The target was a four helix bundle protein from Flavobacteriales.

Target sequence: MEVNEPNFDKIYNLEDRLVRFAGECIFFVRKLDKTFELDYYKNQLIRSSGSVALNYGEAQGSITDKDFIFKVSLAVKELKESRNSLKVIDYINEGNLEERKWLLTEVEELIAIASKMINNKK

Starting minibinder sequence: MKKFDSEEIAEIVLNAMDEDEDVFDEALDKAEDVLDKAGDDKDKYDEAIDVFDDMMDEYLASQ

Predicted complex (target, then binder):
């Protein structure tokens, strides 16, 4: 009770983190300038980050391990696409810097966690 | 023949993710093409999984 150390299992519920990641991507892109070149990456980021949360949610309902591995692999691919969009936006120095740093760090952690979930099926 | 042992597929997928991301990405792209044509057809969903698994097996055989 008095110890405020995070419960790793509770804090790192992957589904909740993926939903938060998608939501934070929405908040981030809302603040970006409305330019022709940014619109492409804004749309890609929203699509990919939303797809991650959906694919992982479906993976939790998987009947077989192969179905699970496939859905989590799709989520990894979408996380990598989200990372790429964020890297481009970061390269051109657009959007809030602290938000970009958080998103880039979080997406790397989410990829690592998703990869570990596949590893647990070995 | 059971080429779809989940333990074997998991190992191959992880190797592709770490060593040959282009192969991993292409396998998922091909599987997603099947899904995009499927709508809610469950047989097409299973076919997409088979496409992914087959490409991962081909990757392993090429090592």
């Amino acid at each position: 009770m008095e110890v405020n150390e995070p419960n790793f299992d509770k804090i790192y519920n992957l589904e909740d983190r993926l939903v938060r990641f998608a939501g934070e991507c929405i908040f981030f892109v809302r603040k970006l300038d409305k330019t022709f070149e940014l619109d492409y990456y804004k749309n890609q980021l929203i699509r990919s980050s939303g797809s991650v949360a959906l694919n992982y949610g479906e993976a939790q309902g998987s009947i077989t391990d192969k179905d699970f591995i496939f859905k989590v692999s799709l989520a990894v691919k979408e996380l990598k696409e989200s990372r790429n969009s964020l890297k481009v936006i970061d390269y051109i120095n657009e959007g809030n810097l602290e938000e970009r740093k958080w998103l880039l760090t979080e997406v790397e952690e989410l990829i690592a966690i998703a990869s570990k979930m596949i590893n647990n099926k070995k | 023949m059971k080429k779809f042992d989940s333990e074997e597929i998991a190992e191959i997928v992880l190797n592709a993710m770490d060593e040959d991301e282009d192969v991993f990405d292409e396998a998922l792209d091909k599987a997603e093409d099947v899904l995009d044509k499927a709508g809610d057809d469950k047989d097409k969903y299973d076919e997409a999984i088979d496409v992914f698994d087959d490409m991962m097996d081909e990757y392993l055989a090429s090592q």

All structures and binding effects described here were computed, and none was measured.

## Mutant 1

With p.Leu14Ile, p.Tyr45Val and p.Ile49Val, the binder greatly underperformed the starting design in silico. Its Leu14 had rested against target Ser115, Ile118 and Asn119. In binder helix 3, Tyr45 and Ile49 had both touched target Asp67 and Phe70, with the tyrosine also hydrogen-bonding to Asp67. Valines may have been too short there, but the mutant could not be placed reliably.

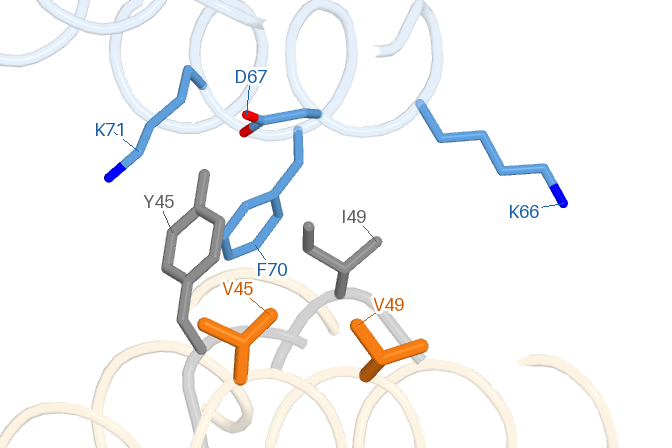
Binder mutations p.Ile49Val and p.Tyr45Val, overlaid on the earlier pose, with old side chains gray, new ones orange, and target Lys66, Asp67, Phe70 and Lys71 blue. In every panel, a dashed line is a polar contact in that particular model; the text goes by what most predictions agree on, which may be fewer bonds.

## Mutant 2

Combining p.Glu7Asp and p.Asp53Tyr lowered predicted affinity. Binder residue 7 still touched target Lys122, and the new tyrosine hydrogen-bonded to the target backbone at Lys66 and Phe70. Other contacts shifted, however, and binder Phe4 lost its backbone hydrogen bond to target Lys66. Accommodating the ring may have cost more than it gained.

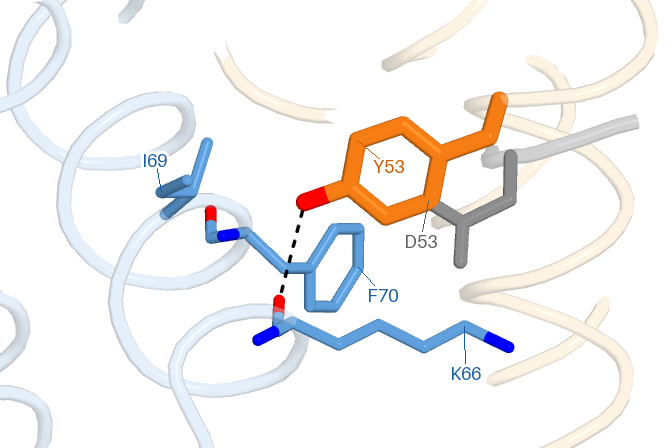
Binder p.Asp53Tyr beside target Lys66, Ile69 and Phe70.

## Mutant 3

The pair p.Ala10Gly and p.Glu21Gln underperformed badly in silico, leaving no trustworthy pose. Binder Ala10 had nestled against target Ile118, Lys121 and Lys122, and binder Glu21 against target Lys80. Glycine removed a methyl group and may have loosened helix 1, while glutamine removed a charge complementary to lysine.

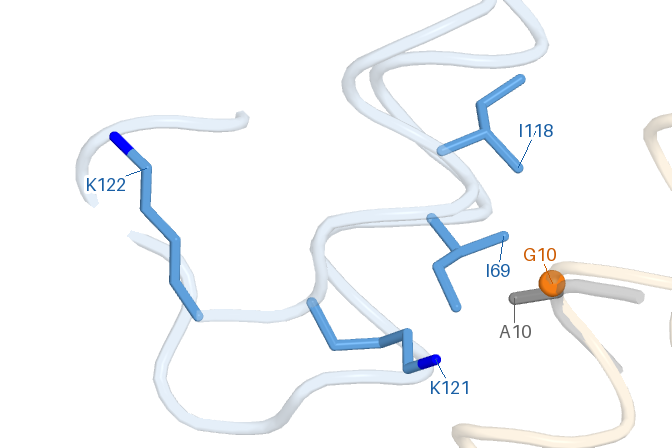
Binder p.Ala10Gly among target Ile69, Ile118, Lys121 and Lys122.

## Mutant 4

After p.Glu7Gln and p.Asp29Glu, predicted affinity was lower. Binder Gln7 stayed against target Lys122, but nearby Ala10 lost touch with target Lys121 and Lys122. Binder residue 29 traded its salt bridge with target Lys77 for simple packing, suggesting that length mattered as well as charge.

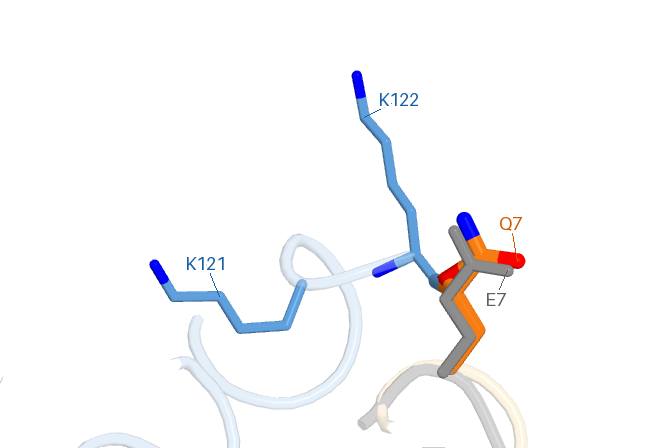
Binder p.Glu7Gln near target Lys121 and Lys122.

## Mutant 5

The mutant carrying p.Leu14Ile and p.Glu32Gln outperformed the starting design in silico and became the parent sequence. Binder Ile14 kept target Ile118 and Asn119 within reach but let go of Ser115. Binder Glu32 had formed a salt bridge with target Lys77 while sitting close to target Glu78; neutral Gln32 only grazed target Leu74 and Glu78. Relief from that repulsion may have outweighed the lost bridge, though neither mutation was tested alone.

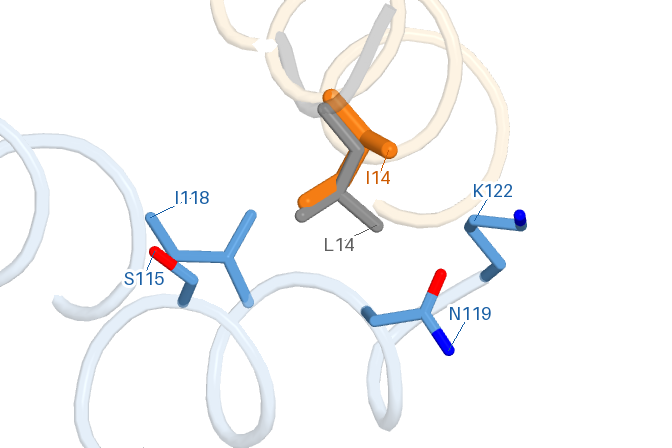
Binder p.Leu14Ile with target Ser115, Ile118, Asn119 and Lys122.

## Mutant 6

Adding p.Leu28Ala and p.Ile49Val raised predicted affinity, and both joined the parent sequence. Binder Leu28 had touched target Phe70, Ser73, Leu74 and Lys77, whereas alanine reached only Lys77. Binder Val49 stayed on target Phe70. Elsewhere, binder Ser6 and Asp25 gained packing against target Lys66 and Lys77, respectively, and binder Tyr45 regained its hydrogen bond to target Asp67. Smaller side chains perhaps let the helices settle more comfortably.

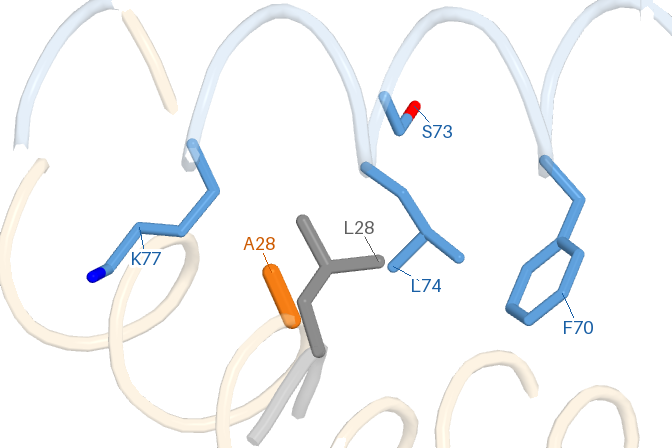
Binder p.Leu28Ala facing target Phe70, Ser73, Leu74 and Lys77.

## Mutant 7

With p.Glu11Asp and p.Tyr45Val, predicted affinity fell far below that of the parent sequence. The shortened binder residue 11 lost its hold on target Lys122. Binder Val45, lacking tyrosine's ring and hydroxyl, met target Ile63, Thr64 and Asp67 in a different pose, away from Phe70 and Lys71. The tyrosine may have helped fix the binder's orientation.

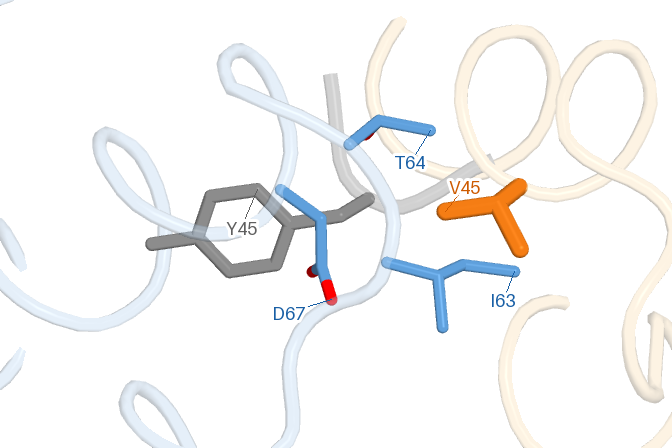
Binder p.Tyr45Val near target Ile63, Thr64 and Asp67, with the old binder overlaid on the new pose.

## Mutant 8

Together, p.Glu7Tyr, p.Phe24Thr and p.Asp25Tyr underperformed by a wide margin in silico, and no dependable pose emerged. Binder Glu7 had touched target Lys122, binder Phe24 had covered target Ser73 and Val76, and binder Asp25 had paired with target Lys80. Losing two acids near lysines, along with the ring at position 24, plausibly hurt both charge matching and packing.

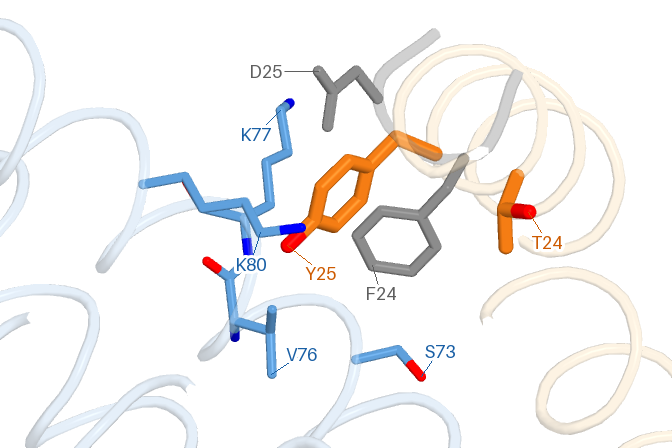
Binder p.Asp25Tyr and p.Phe24Thr with target Ser73, Val76, Lys77 and Lys80.

## Mutant 9

Introducing p.Ser6Gly and p.Glu21Asp gave much lower predicted affinity. Binder Ser6 had leaned on target Asp65 and Lys66, while glycine made only glancing contact. Binder Glu21 had by now formed salt bridges with target Lys80 and Arg83, but the shorter aspartate kept only Lys80. Packing on target Lys122 also thinned, hinting at a wider loosening.

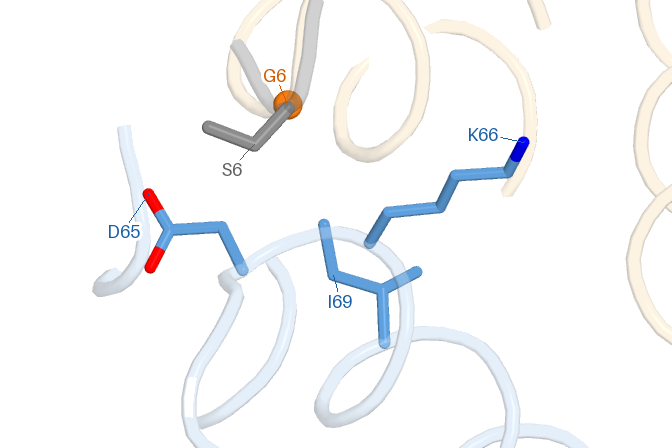
Binder p.Ser6Gly beside target Asp65, Lys66 and Ile69.

## Mutant 10

The p.Asp25Glu and p.Val49Lys mutant strongly underperformed in silico. Binder Glu25 merely brushed target Lys77 and Lys80, losing aspartate's salt bridge to the latter. Binder Lys49 still touched target Phe70, but a bridge between binder Asp53 and target Lys66 disappeared, possibly disturbed by the added positive charge.

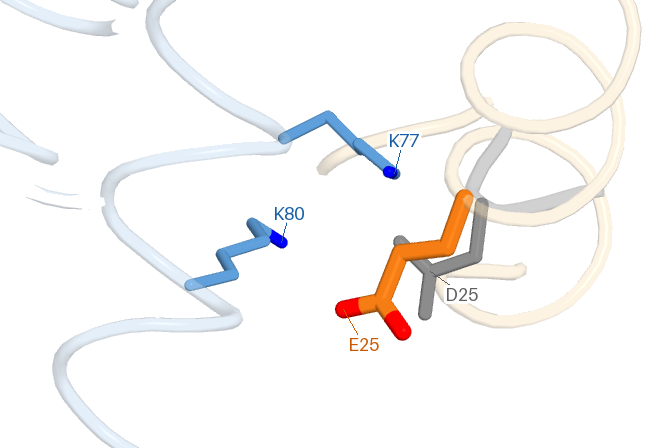
Binder p.Asp25Glu near target Lys77 and Lys80.

## Mutant 11

For p.Asn15Asp, p.Tyr45Val and p.Asp53Glu, predicted affinity was far lower and the pose uncertain. Binder Asn15 had made no lasting target contact, and binder Asp53 had paired with target Lys66. Removing the tyrosine from target Asp67, Phe70 and Lys71 was again a likely, though unproven, cause.

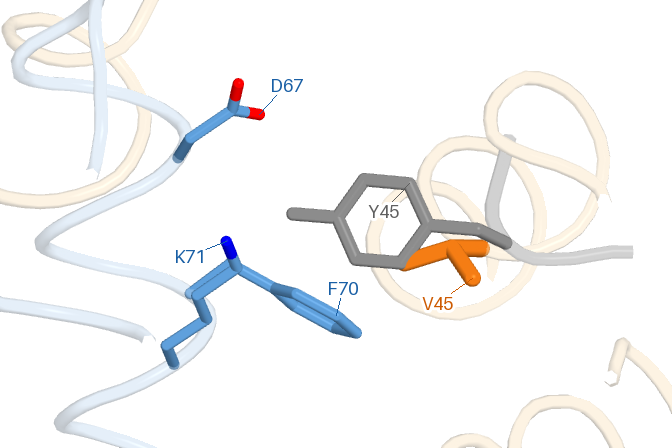
Binder p.Tyr45Val, overlaid on the earlier pose, with target Asp67, Phe70 and Lys71.

## Mutant 12

The combination of p.Ile9Leu, p.Asp36Val and p.Ala48Val underperformed severely in silico and could not be positioned with confidence. Binder Ile9 had contacted target Ile69, binder Ala48 had skimmed target Phe70, and binder Asp36 had no stable partner on the target. These modest contacts did not explain so large a drop.

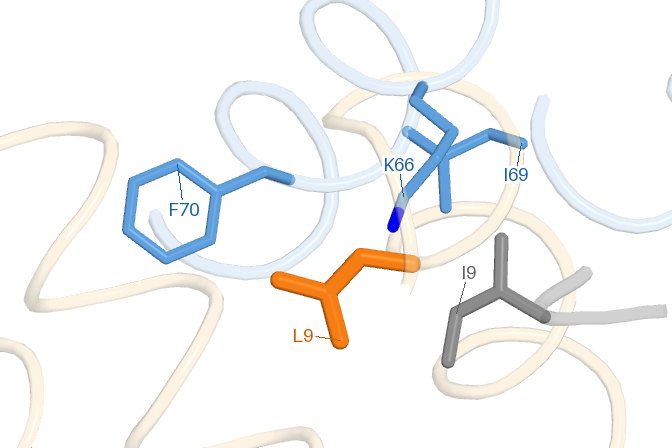
Binder p.Ile9Leu, overlaid on the earlier pose, with target Lys66, Ile69 and Phe70.

## Mutant 13

Pairing p.Met17Leu with p.Phe52Met sharply reduced predicted affinity and left the pose unresolved. Binder Met17 had touched target Val76, while binder Phe52 had lain against target Phe70 and Ser73. A flexible methionine may have been a poor substitute for that flat aromatic ring.

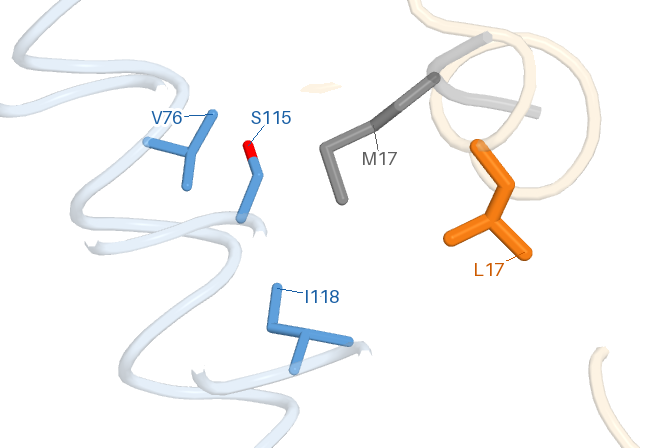
Binder p.Met17Leu, overlaid on the earlier pose, with target Val76, Ser115 and Ile118.

## Mutant 14

With p.Met17Leu, p.Asp18Glu and p.Asp53Glu, the mutant outperformed the parent sequence in silico and replaced it. Binder Leu17 only grazed target Val76 and Ser115, binder residue 18 still made no persistent contact, and binder Glu53 preserved the salt bridge to target Lys66. Binder Phe24 gained packing on target Lys80, while binder Glu21 lost its own packing there and its bridge to target Arg83.

These contacts did not clearly explain the gain. The result did suggest that p.Asp53Glu and p.Met17Leu were not solely responsible for the losses in mutants 11 and 13.

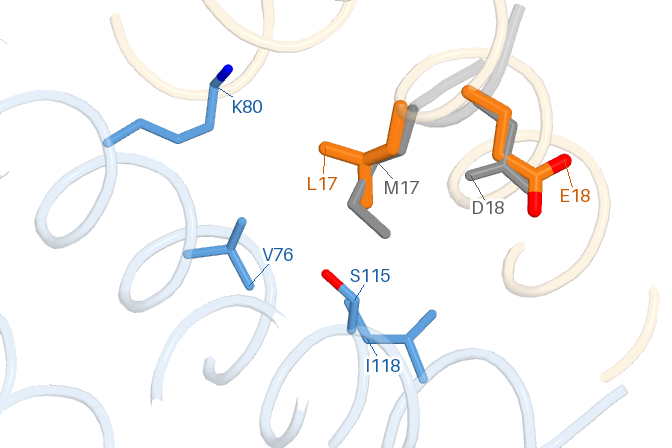
Binder p.Met17Leu and p.Asp18Glu with target Val76, Lys80, Ser115 and Ile118.

## Mutant 15

After p.Glu21Asp and p.Tyr45Val, predicted affinity dropped steeply, with no reliable placement. Binder Glu21 had paired with target Lys80, and binder Tyr45 had engaged target Asp67, Phe70 and Lys71. Shortening both may have weakened two distant anchors at once.

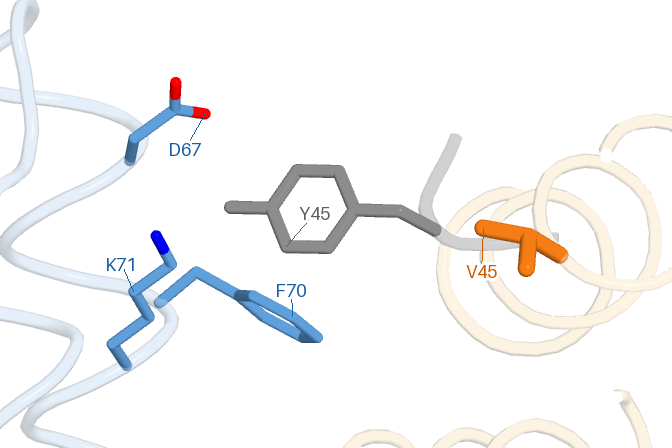
Binder p.Tyr45Val, superimposed on the earlier pose, beside target Asp67, Phe70 and Lys71.

## Mutant 16

The mutant bearing p.Glu11Ser, p.Glu21Asp and p.Tyr45Thr greatly underperformed in silico. Binder Ser11 still touched target Lys122, and binder Asp21 still bridged to target Lys80, although binder Phe24 lost that lysine. Binder Thr45 scarcely reached target Asp67 and Lys71, suggesting that a hydroxyl on a short side chain could not stand in for tyrosine.

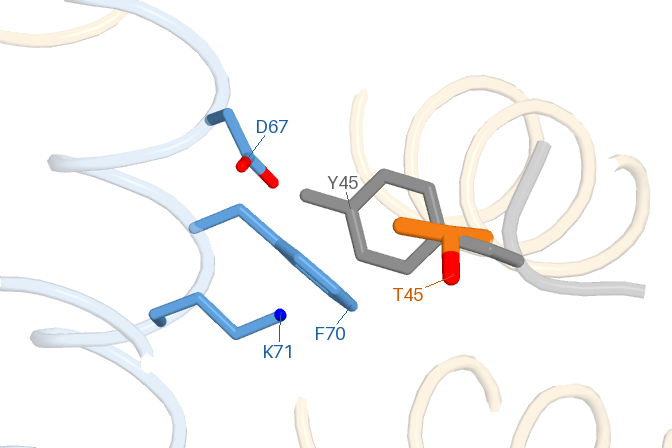
Binder p.Tyr45Thr facing target Asp67, Phe70 and Lys71.

## Mutant 17

With p.Val13Ala and p.Asp29Glu, predicted affinity was much lower and the pose doubtful. Alanine offered less hydrophobic surface where binder Val13 had met target Ile118. The longer acid at binder position 29 may have broken the salt bridge to target Lys77, as seen in mutant 4, while remaining near negatively charged target Glu81.

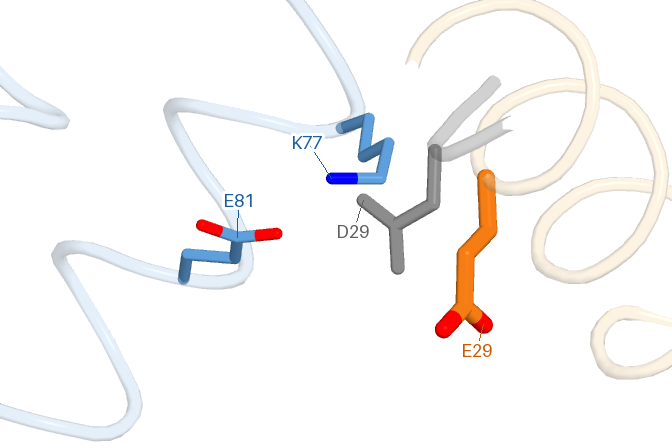
Binder p.Asp29Glu near target Lys77 and Glu81.

## Mutant 18

The charge reversals p.Glu21Lys and p.Glu53Lys underperformed heavily in silico and gave no convincing pose. The binder's two glutamates had formed salt bridges with target Lys80 and Lys66, respectively, so lysines probably turned attraction into repulsion.

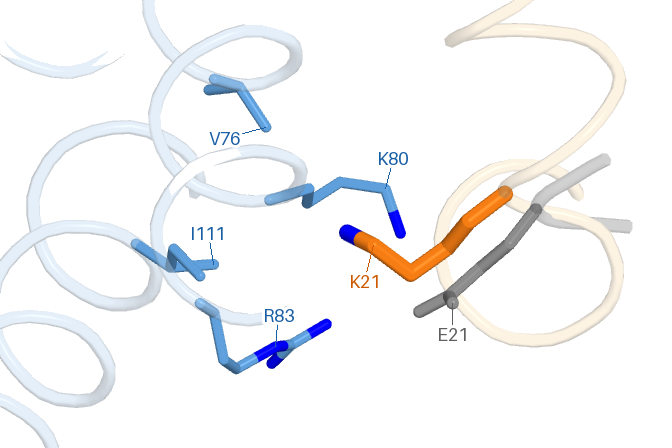
Binder p.Glu21Lys, overlaid on the earlier pose, with target Val76, Lys80, Arg83 and Ile111.

## What the predictions favored

Mutant 14 was the best design overall, with a confidently modelled interface and far higher predicted affinity than the start. It carried p.Leu14Ile, p.Met17Leu, p.Asp18Glu, p.Leu28Ala, p.Glu32Gln, p.Ile49Val and p.Asp53Glu.

Final sequence: MKKFDSEEIAEIVINALEEDEDVFDEAADKAQDVLDKAGDDKDKYDEAVDVFEDMMDEYLASQ

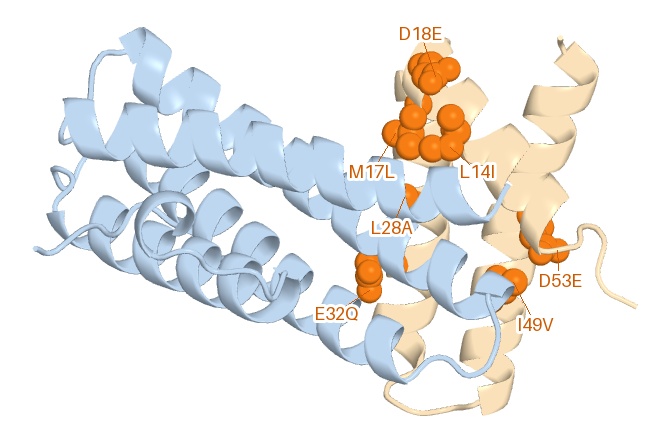
The final complex, with the target pale blue, the binder pale orange, and side chains that differ from the start as orange spheres.

Because mutations always came in groups, preferences at single positions remained inferences. The predictions favored aromatic Tyr45 and Phe52 on the binder, supported by Ala31, Leu35 and Val49, around target Phe70, with the tyrosine also hydrogen-bonding to target Asp67. A second hydrophobic patch, binder Ala10, Val13 and Ile14, covered target Ile118.

The target's lysines called for acids of suitable length: binder Glu21 and Asp25 for target Lys80, binder Asp29 for target Lys77, and either acid at binder position 53 for target Lys66. A small residue at binder position 28 and a neutral one at 32, near target Glu78, accompanied gains despite making fewer contacts.

The predictions argued against short replacements for binder Tyr45, losing the rings at binder positions 24 and 52, and glycine on the contact face of helix 1. They also disfavored changing the binder's acids at 21, 25 and 29, even conservatively, or placing lysines opposite the target's own.